Q: The target is the mitochondrial inner membrane protease subunit of Rozella allomycis: MAIDVKMATRYFLYSYAIASLLNECAGVKKVSGTSMRPTLEPNDVILTRKVFGDLKRNTIYVFQSPESVGSFLIKRVVALEGDKVQYKDENGEFHTLDVPRGHCWIEGDNNPCSKDSRAFGPISASLVDKQASLIIWPFAKIGFVQ

The starting minibinder is: DDREELIRLATLLAMYVDREGKKNGVDPEKVARLILAIIISFAEQLGMSVEELVEEIKKQNITEEDLDEALRRLAQ

Backbone model:
Amino acid sequence: MAIDVKMATRYFLYSYAIASLLNECAGVKKVSGTSMRPTLEPNDVILTRKVFGDLKRNTIYVFQSPESVGSFLIKRVVALEGDKVQYKDENGEFHTLDVPRGHCWIEGDNNPCSKDSRAFGPISASLVDKQASLIIWPFAKIGFVQ
Amino acid sequence: DDREELIRLATLLAMYVDREGKKNGVDPEKVARLILAIIISFAEQLGMSVEELVEEIKKQNITEEDLDEALRRLAQ
Repeated sequence: MAIDVKMATRYFLYSYAIASLLNECAGVKKVSGTSMRPTLEPNDVILTRKVFGDLKRNTIYVFQSPESVGSFLIKRVVALEGDKVQYKDENGEFHTLDVPRGHCWIEGDNNPCSKDSRAFGPISASLVDKQASLIIWPFAKIGFVQ
Repeated sequence: DDREELIRLATLLAMYVDREGKKNGVDPEKVARLILAIIISFAEQLGMSVEELVEEIKKQNITEEDLDEALRRLAQ
């Protein structure tokens, strides 16, 4: 079967546009760590969506890592700007702070196995990449990320 | 009705892809992408969002036995 240049060009452009759109507005991400157990287990596959508007409390997002350029974290936003946070640091000492303007406080659901704001403090809201929306796989767990 | 049949079909297809993916050792991310493609296609036909269709799929009480029965009917 012969394919002319016009058809091949159109097919390539559609494929490129679809890949670009999926990359910008939505994504598929395989969970690689244990910090969000039991909410998310390693090898769970989730749908992520571009965030429009303000961050929400108790909601799971993908963040650019504040400590390592090009790395991403999956964590829950526990507190937003203006909230007061009480937490226990790495040394077991209790602290209280107000979350600064333009910042959020993130924690992993698996406390002992999560490096998060309890270690590096509040992070800039500008580091948010996408919201975790759905678990797609394993099929038995299909549904909204809790 | 036609709506409920489409939701049932989407569920069965997703379950089949999941089963075959596990059976053949397919990368979970590839399996998830195929399941997502099924959901997107059916959601468009049904005039609902992906998230809305996922909620309807969760409400299905379709078992592995139901999938086996559906596959047996196709083989006839």

A: Every structure and outcome here is a model's prediction, not an experimental result.

Q: In binder helix 1, Asp18 hydrogen-bonds to target Trp137 and rests against Phe139. Does changing aspartate 18 to arginine make the association less stable?

A: Yes, far less stable in the prediction. The variant cannot be placed reliably; a long, positive side chain probably cannot replace the short hydrogen-bond acceptor.

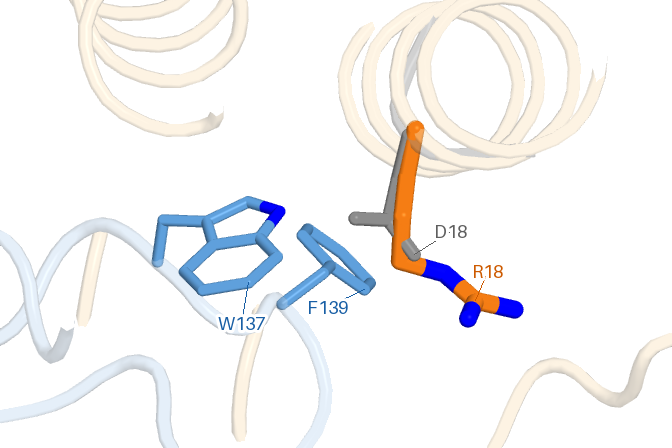
Aspartate 18 to arginine, overlaid on the earlier pose, with the old side chain gray, the new orange, and target Trp137 and Phe139 blue. In every panel, a dashed line is a polar contact in that particular model; the text goes by what most predictions agree on, which may be fewer bonds.

Q: What is the net effect of valine 17 to alanine in helix 1 and alanine 37 to glycine in helix 2? Neither original steadily touches the target.

A: A predicted gain in binding, making this the running best. Ala17 grazes target Phe12, and Gly37 grazes target Ser15, Ile18 and Ala19. Binder Leu9 gains target Met7 and Tyr11, and binder Leu34 gains Phe12. Smaller residues may let the target helix approach, though neither change is isolated.

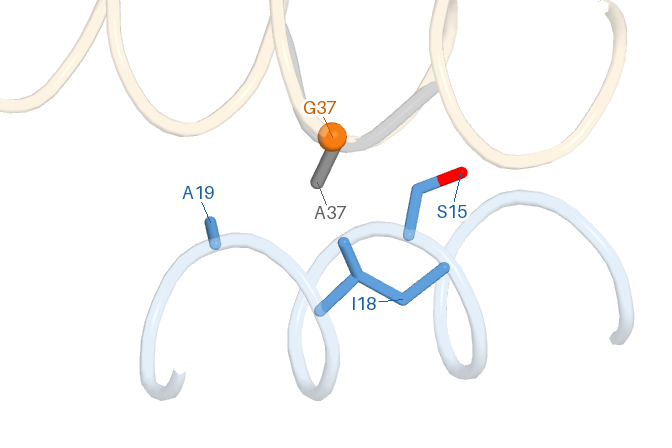
Alanine 37 to glycine near target Ser15, Ile18 and Ala19, with the old binder overlaid on the new pose.

Q: In helix 2, Leu36 contacts target Leu22 and Leu47, and Gln45 hydrogen-bonds to target Tyr11. Does leucine 36 to valine with glutamine 45 to leucine lose or gain affinity?

A: It loses much predicted affinity. Val36 trades target Leu22 for Ile136, and Leu45 only brushes Tyr11. Shorter reach and the missing hydrogen bond could both matter.

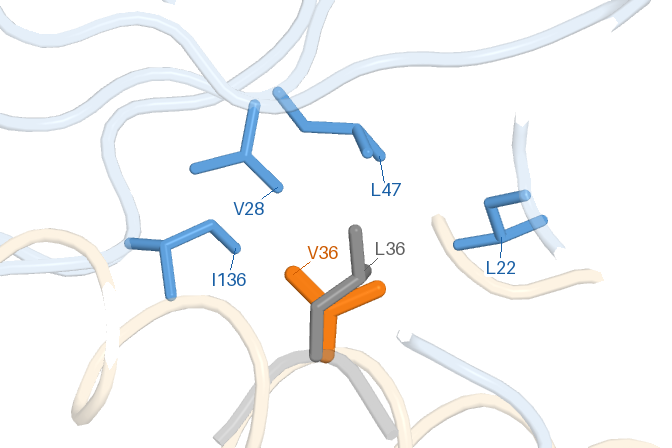
Leucine 36 to valine, with target Leu22, Val28, Leu47 and Ile136.

Q: Helix 2's Val31 lies against target Trp137. Would you expect valine 31 to phenylalanine, with leucine 36 to tyrosine beside target Leu22 and Leu47, to loosen the hold?

A: Yes, the modelled hold loosens greatly. Both positions keep their partners, but binder Asp27 loses its salt bridge to target Lys30. The rings may displace the binder.

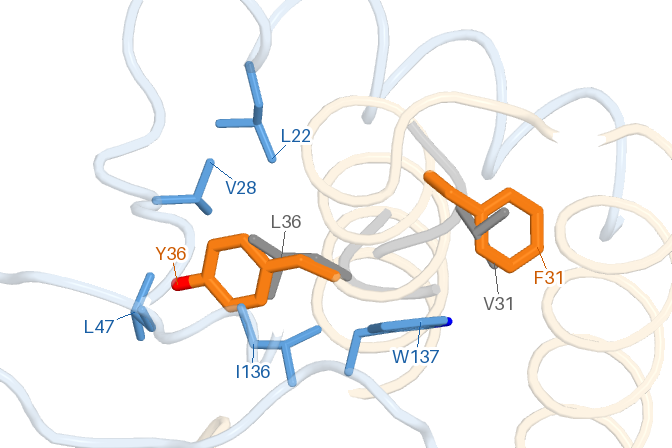
Leucine 36 to tyrosine and valine 31 to phenylalanine, with target Leu22, Leu47, Ile136 and Trp137.

Q: Helix 1's Leu13 skims target Ala8 and Tyr11, the hydrogen-bond partner of binder Gln45. Is leucine 13 to asparagine with glutamine 45 to tyrosine an upgrade?

A: No, a predicted sideways move. Asn13 grazes target Ile3 and Tyr45 has no steady partner, suggesting that hydrogen bond is dispensable.

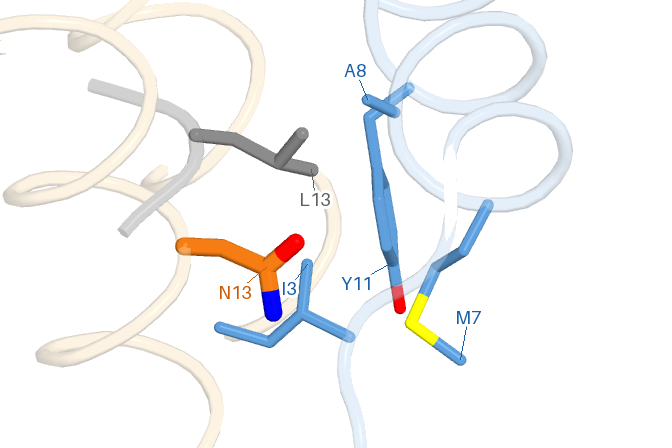
Leucine 13 to asparagine, with target Ile3, Ala8 and Tyr11.

Q: Helix 2's Ile38 meets target Ser15 through packing and a backbone hydrogen bond. How does isoleucine 38 to leucine alter the interaction?

A: The computed interaction is essentially unaltered. Leu38 leaves Ser15, while binder Leu36 gains target Ile136, perhaps compensating.

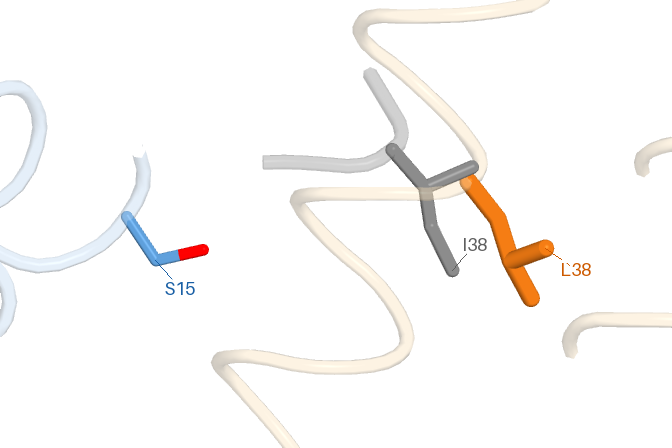
Isoleucine 38 to leucine, with target Ser15.

Q: In helix 3, Ile57 leans on target Phe139. Does isoleucine 57 to glutamate destabilize the association?

A: Yes, severely in the prediction, leaving no dependable binding arrangement. Burying a charge against that nonpolar ring is probably costly.

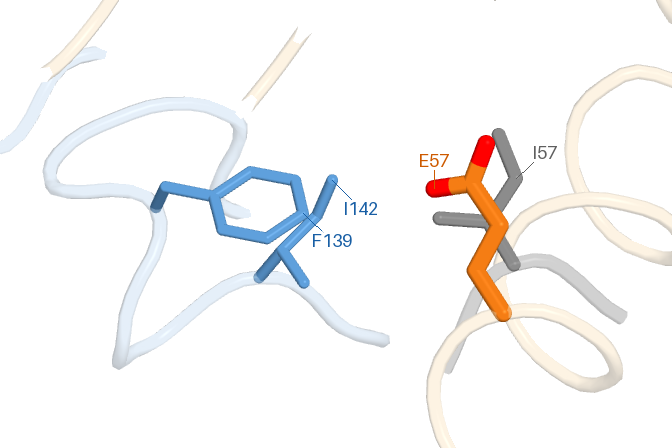
Isoleucine 57 to glutamate, with target Phe139 and Ile142.

Q: In helix 2, Glu29 brushes target Val28, Lys30 and Val45, and Ile39 brushes target Ile142. What is the net effect of glutamate 29 to threonine with isoleucine 39 to valine?

A: A predicted loss in binding. Thr29 keeps those light contacts, but binder Val39 and Lys58 both lose Ile142. Thinner packing or removing the negative charge near Lys30 may be responsible.

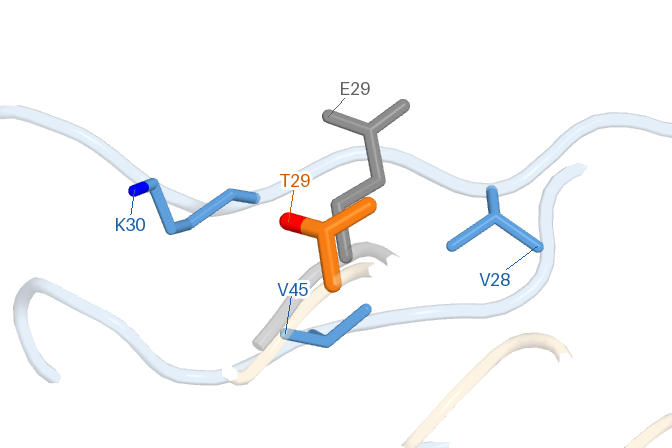
Glutamate 29 to threonine, with target Val28, Lys30 and Val45.

Q: Helix 3's Lys58 contacts target Ile142 and Gly143. Does lysine 58 to tyrosine, with glutamate 29 to methionine near target Lys30, lose or gain affinity?

A: Predicted affinity falls sharply. Met29 settles against target Val28, Lys30 and Val45, but Tyr58 scarcely reaches Ile142 and binder Asp27 loses its salt bridge. The added packing apparently cannot compensate.

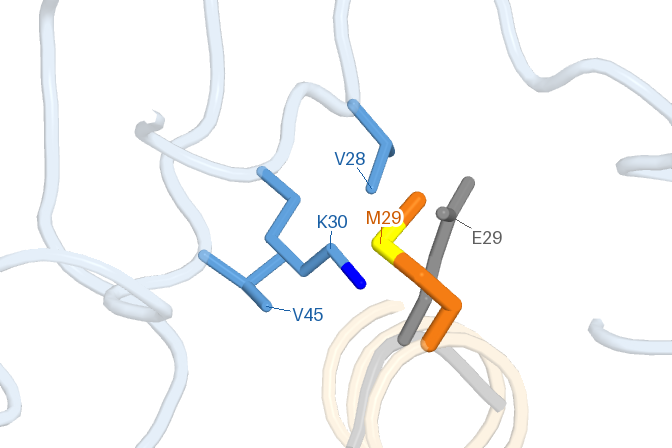
Glutamate 29 to methionine, with target Val28, Lys30 and Val45.

Q: Helix 2's Arg33 touches target Val28; helix 3's Val54 touches target Leu134 and Ile142. Would arginine 33 to glutamine with valine 54 to phenylalanine loosen the hold?

A: Yes, the modelled hold loosens. Gln33 retains Val28 and Phe54 adds target Ile136, but helix 1 loses contacts with target Met7, Tyr11 and Phe139, possibly because the binder shifts.

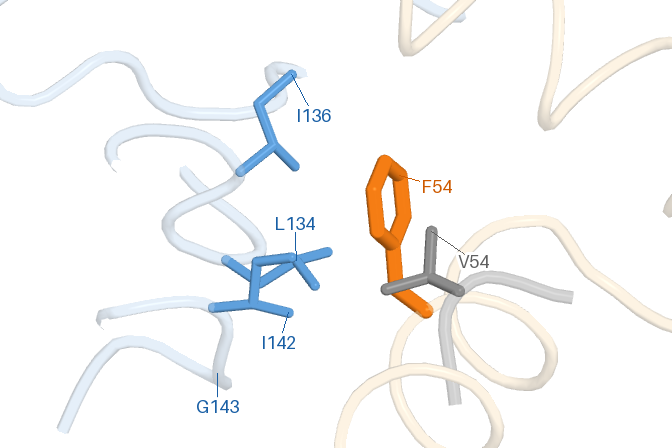
Valine 54 to phenylalanine, with target Leu134, Ile136 and Ile142.

Q: Helix 1's Glu5 grazes target Met1. Is glutamate 5 to phenylalanine, with lysine 58 to histidine beside target Ile142 and Gly143, an upgrade?

A: No, a large predicted downgrade. Phe5 meets target Met7 and His58 hydrogen-bonds to Ile142's backbone, while binder Glu51 loses its bond to target Ser133. These contacts don't explain so large a drop.

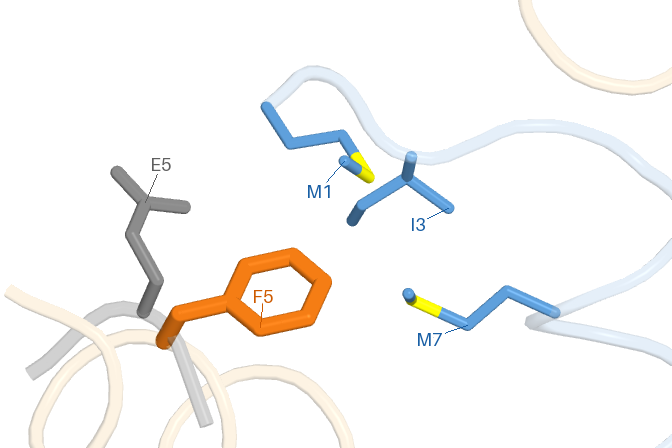
Glutamate 5 to phenylalanine, with target Met1, Ile3 and Met7.

Q: Asp27, in a binder loop, forms the salt bridge with target Lys30. How does aspartate 27 to tryptophan alter the interaction?

A: The computed interaction is greatly diminished. Trp27 finds no steady partner and contacts elsewhere disappear, suggesting the charge pair helps position the binder.

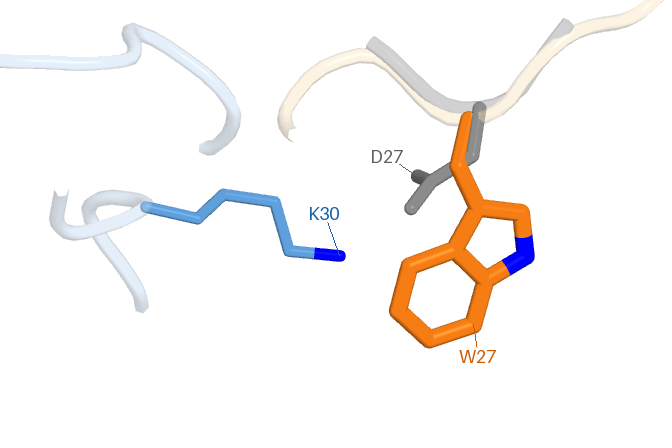
Aspartate 27 to tryptophan, with target Lys30.

Q: Helix 2's Glu44 hydrogen-bonds to target Tyr14. Does glutamate 44 to serine make the association less stable?

A: No, predicted stability is about the same. Ser44 makes no lasting contact, so that bond probably contributes little.

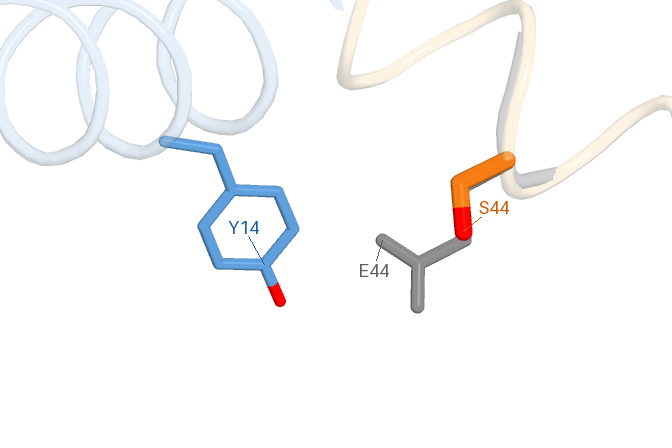
Glutamate 44 to serine, with target Tyr14.

Q: Binder Arg33 rests on target Val28. What is the net effect of arginine 33 to tryptophan?

A: A predicted loss in binding. Trp33 adds target Phe12 and Ala19, but binder Leu9 loses target Ile3, Met7 and Tyr11. The bulky ring may push that target segment away.

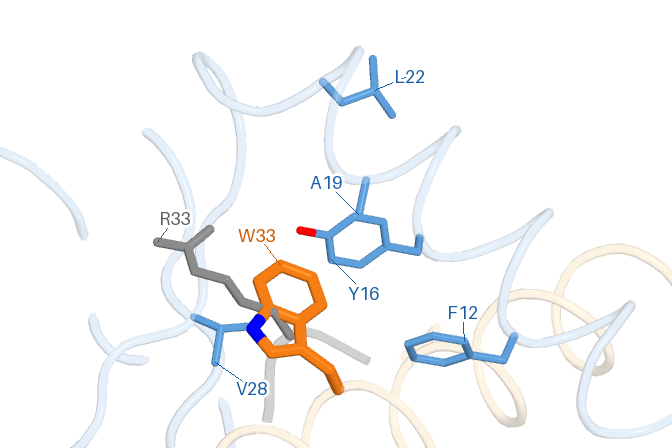
Arginine 33 to tryptophan, with target Phe12, Ala19 and Val28.

Q: In helix 2, Leu34 contacts target Phe12 and Tyr16, and Ser41 contacts target Tyr14. Does leucine 34 to methionine with serine 41 to valine lose or gain affinity?

A: It gains predicted affinity and becomes the running best. Met34 adds target Ser15 and Ala19; Val41 adds target Tyr11, Ser15 and Ile18. Broader nonpolar coverage of the target helix likely helps, though the two contributions cannot be separated.

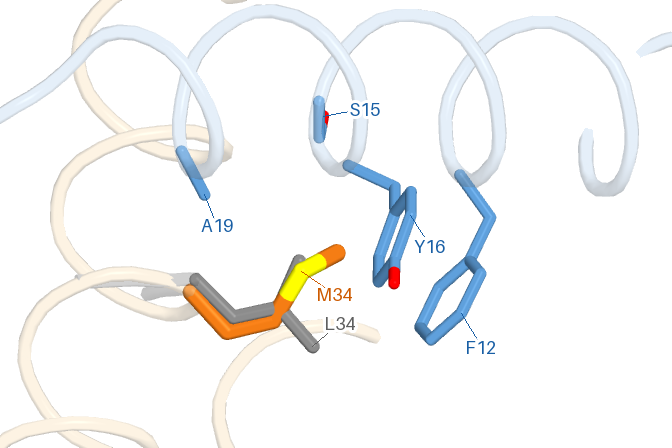
Leucine 34 to methionine, with target Phe12, Ser15, Tyr16 and Ala19.

Q: Helix 2's Ala32 sits against target Val45 and Ile136. Would alanine 32 to glycine loosen the hold?

A: No, the modelled hold tightens, and the change carries forward. Gly32 only skims those residues and target Trp137, while binder Asp18 gains a hydrogen bond to target Phe139's backbone and binder Pro28 meets target Lys30. Removing the methyl may allow closer seating.

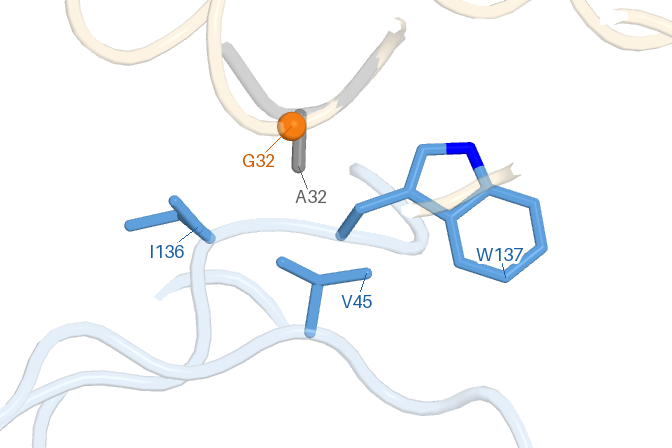
Alanine 32 to glycine, with target Val45, Ile136 and Trp137.

Q: Binder Leu36 still contacts target Leu22 and Leu47. Is leucine 36 to valine alone an upgrade?

A: No, a predicted downgrade. Val36 keeps both and adds target Val28 and Ile136, but binder Asp18 loses its new hydrogen bond. Valine's shorter, beta-branched shape may suit this helical site less well.

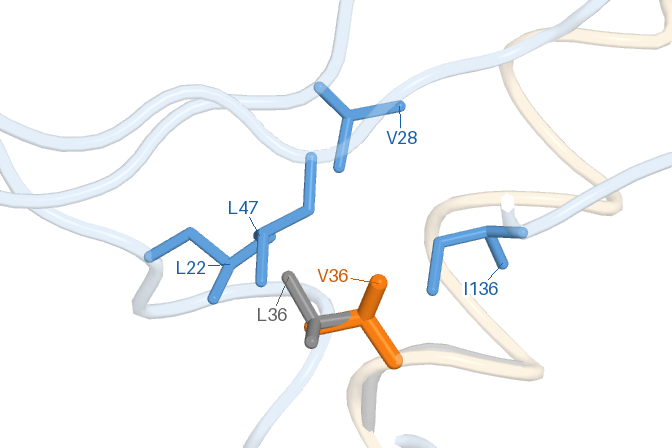
Leucine 36 to valine, with target Leu22, Val28, Leu47 and Ile136.

Q: Helix 4's Leu74 touches target Val5. How does leucine 74 to tyrosine, with leucine 36 to glycine beside target Leu22 and Leu47, alter the interaction?

A: The computed interaction is diminished. Tyr74 retains Val5, while Gly36 loses Leu22 and only grazes target Leu47 and Ile136, plausibly leaving a gap.

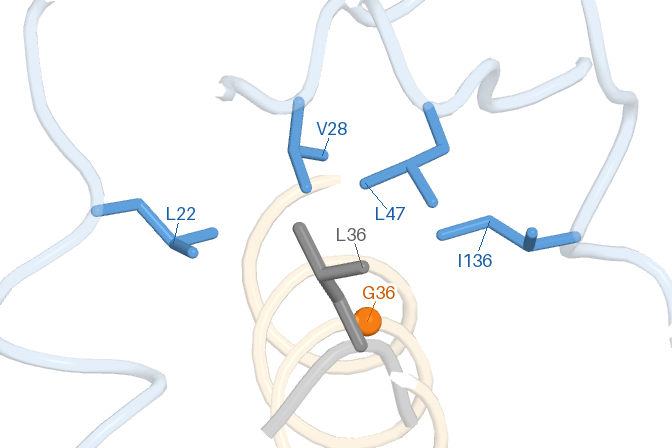
Leucine 36 to glycine, with target Leu22, Leu47 and Ile136.

Q: Binder Leu13 now lies against target Phe12. Does leucine 13 to methionine, with leucine 36 to tryptophan beside target Leu22 and Leu47, destabilize the association?

A: Yes, predicted stability drops steeply. Met13 adds target Tyr11 and Trp36 adds target Val28 and Ile136, but binder Glu51 loses target Leu134. Crowding at position 36 is plausible, though not isolated.

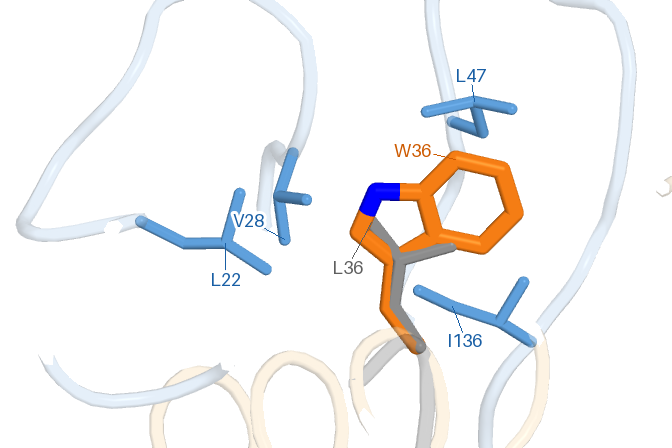
Leucine 36 to tryptophan, with target Leu22, Val28, Leu47 and Ile136.

Q: Which design is best overall?

A: The one combining valine 17 to alanine, alanine 37 to glycine, leucine 34 to methionine, serine 41 to valine and alanine 32 to glycine. It has a confidently modelled interface and is predicted to bind far better than the start: DDREELIRLATLLAMYADREGKKNGVDPEKVGRMILGIIIVFAEQLGMSVEELVEEIKKQNITEEDLDEALRRLAQ

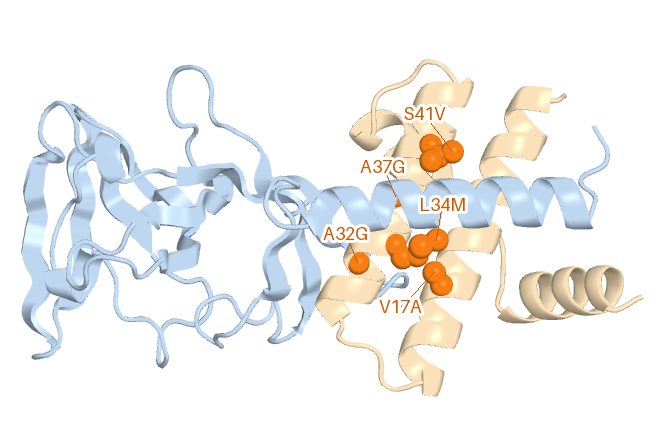
The final complex, with the target pale blue, the binder pale orange and changed side chains as orange spheres.

Q: What does this target want from a binder?

A: The predictions favor a close fit, with small binder residues at 17, 32 and 37, and nonpolar Met34 and Val41 along the target helix bearing Tyr11 and Phe12. Of these, only Gly32 is tested alone.

They also favor keeping binder Asp18 as a hydrogen-bond acceptor for target Trp137, binder Asp27 as the negative partner of target Lys30, nonpolar binder Ile57 against target Phe139, and medium-sized binder Leu36 against target Leu22 and Leu47.

They disfavor a negative charge at binder position 57, shrinking or enlarging 36, and adding aromatic bulk at the interface, which never improves predicted binding here even when it creates new contacts.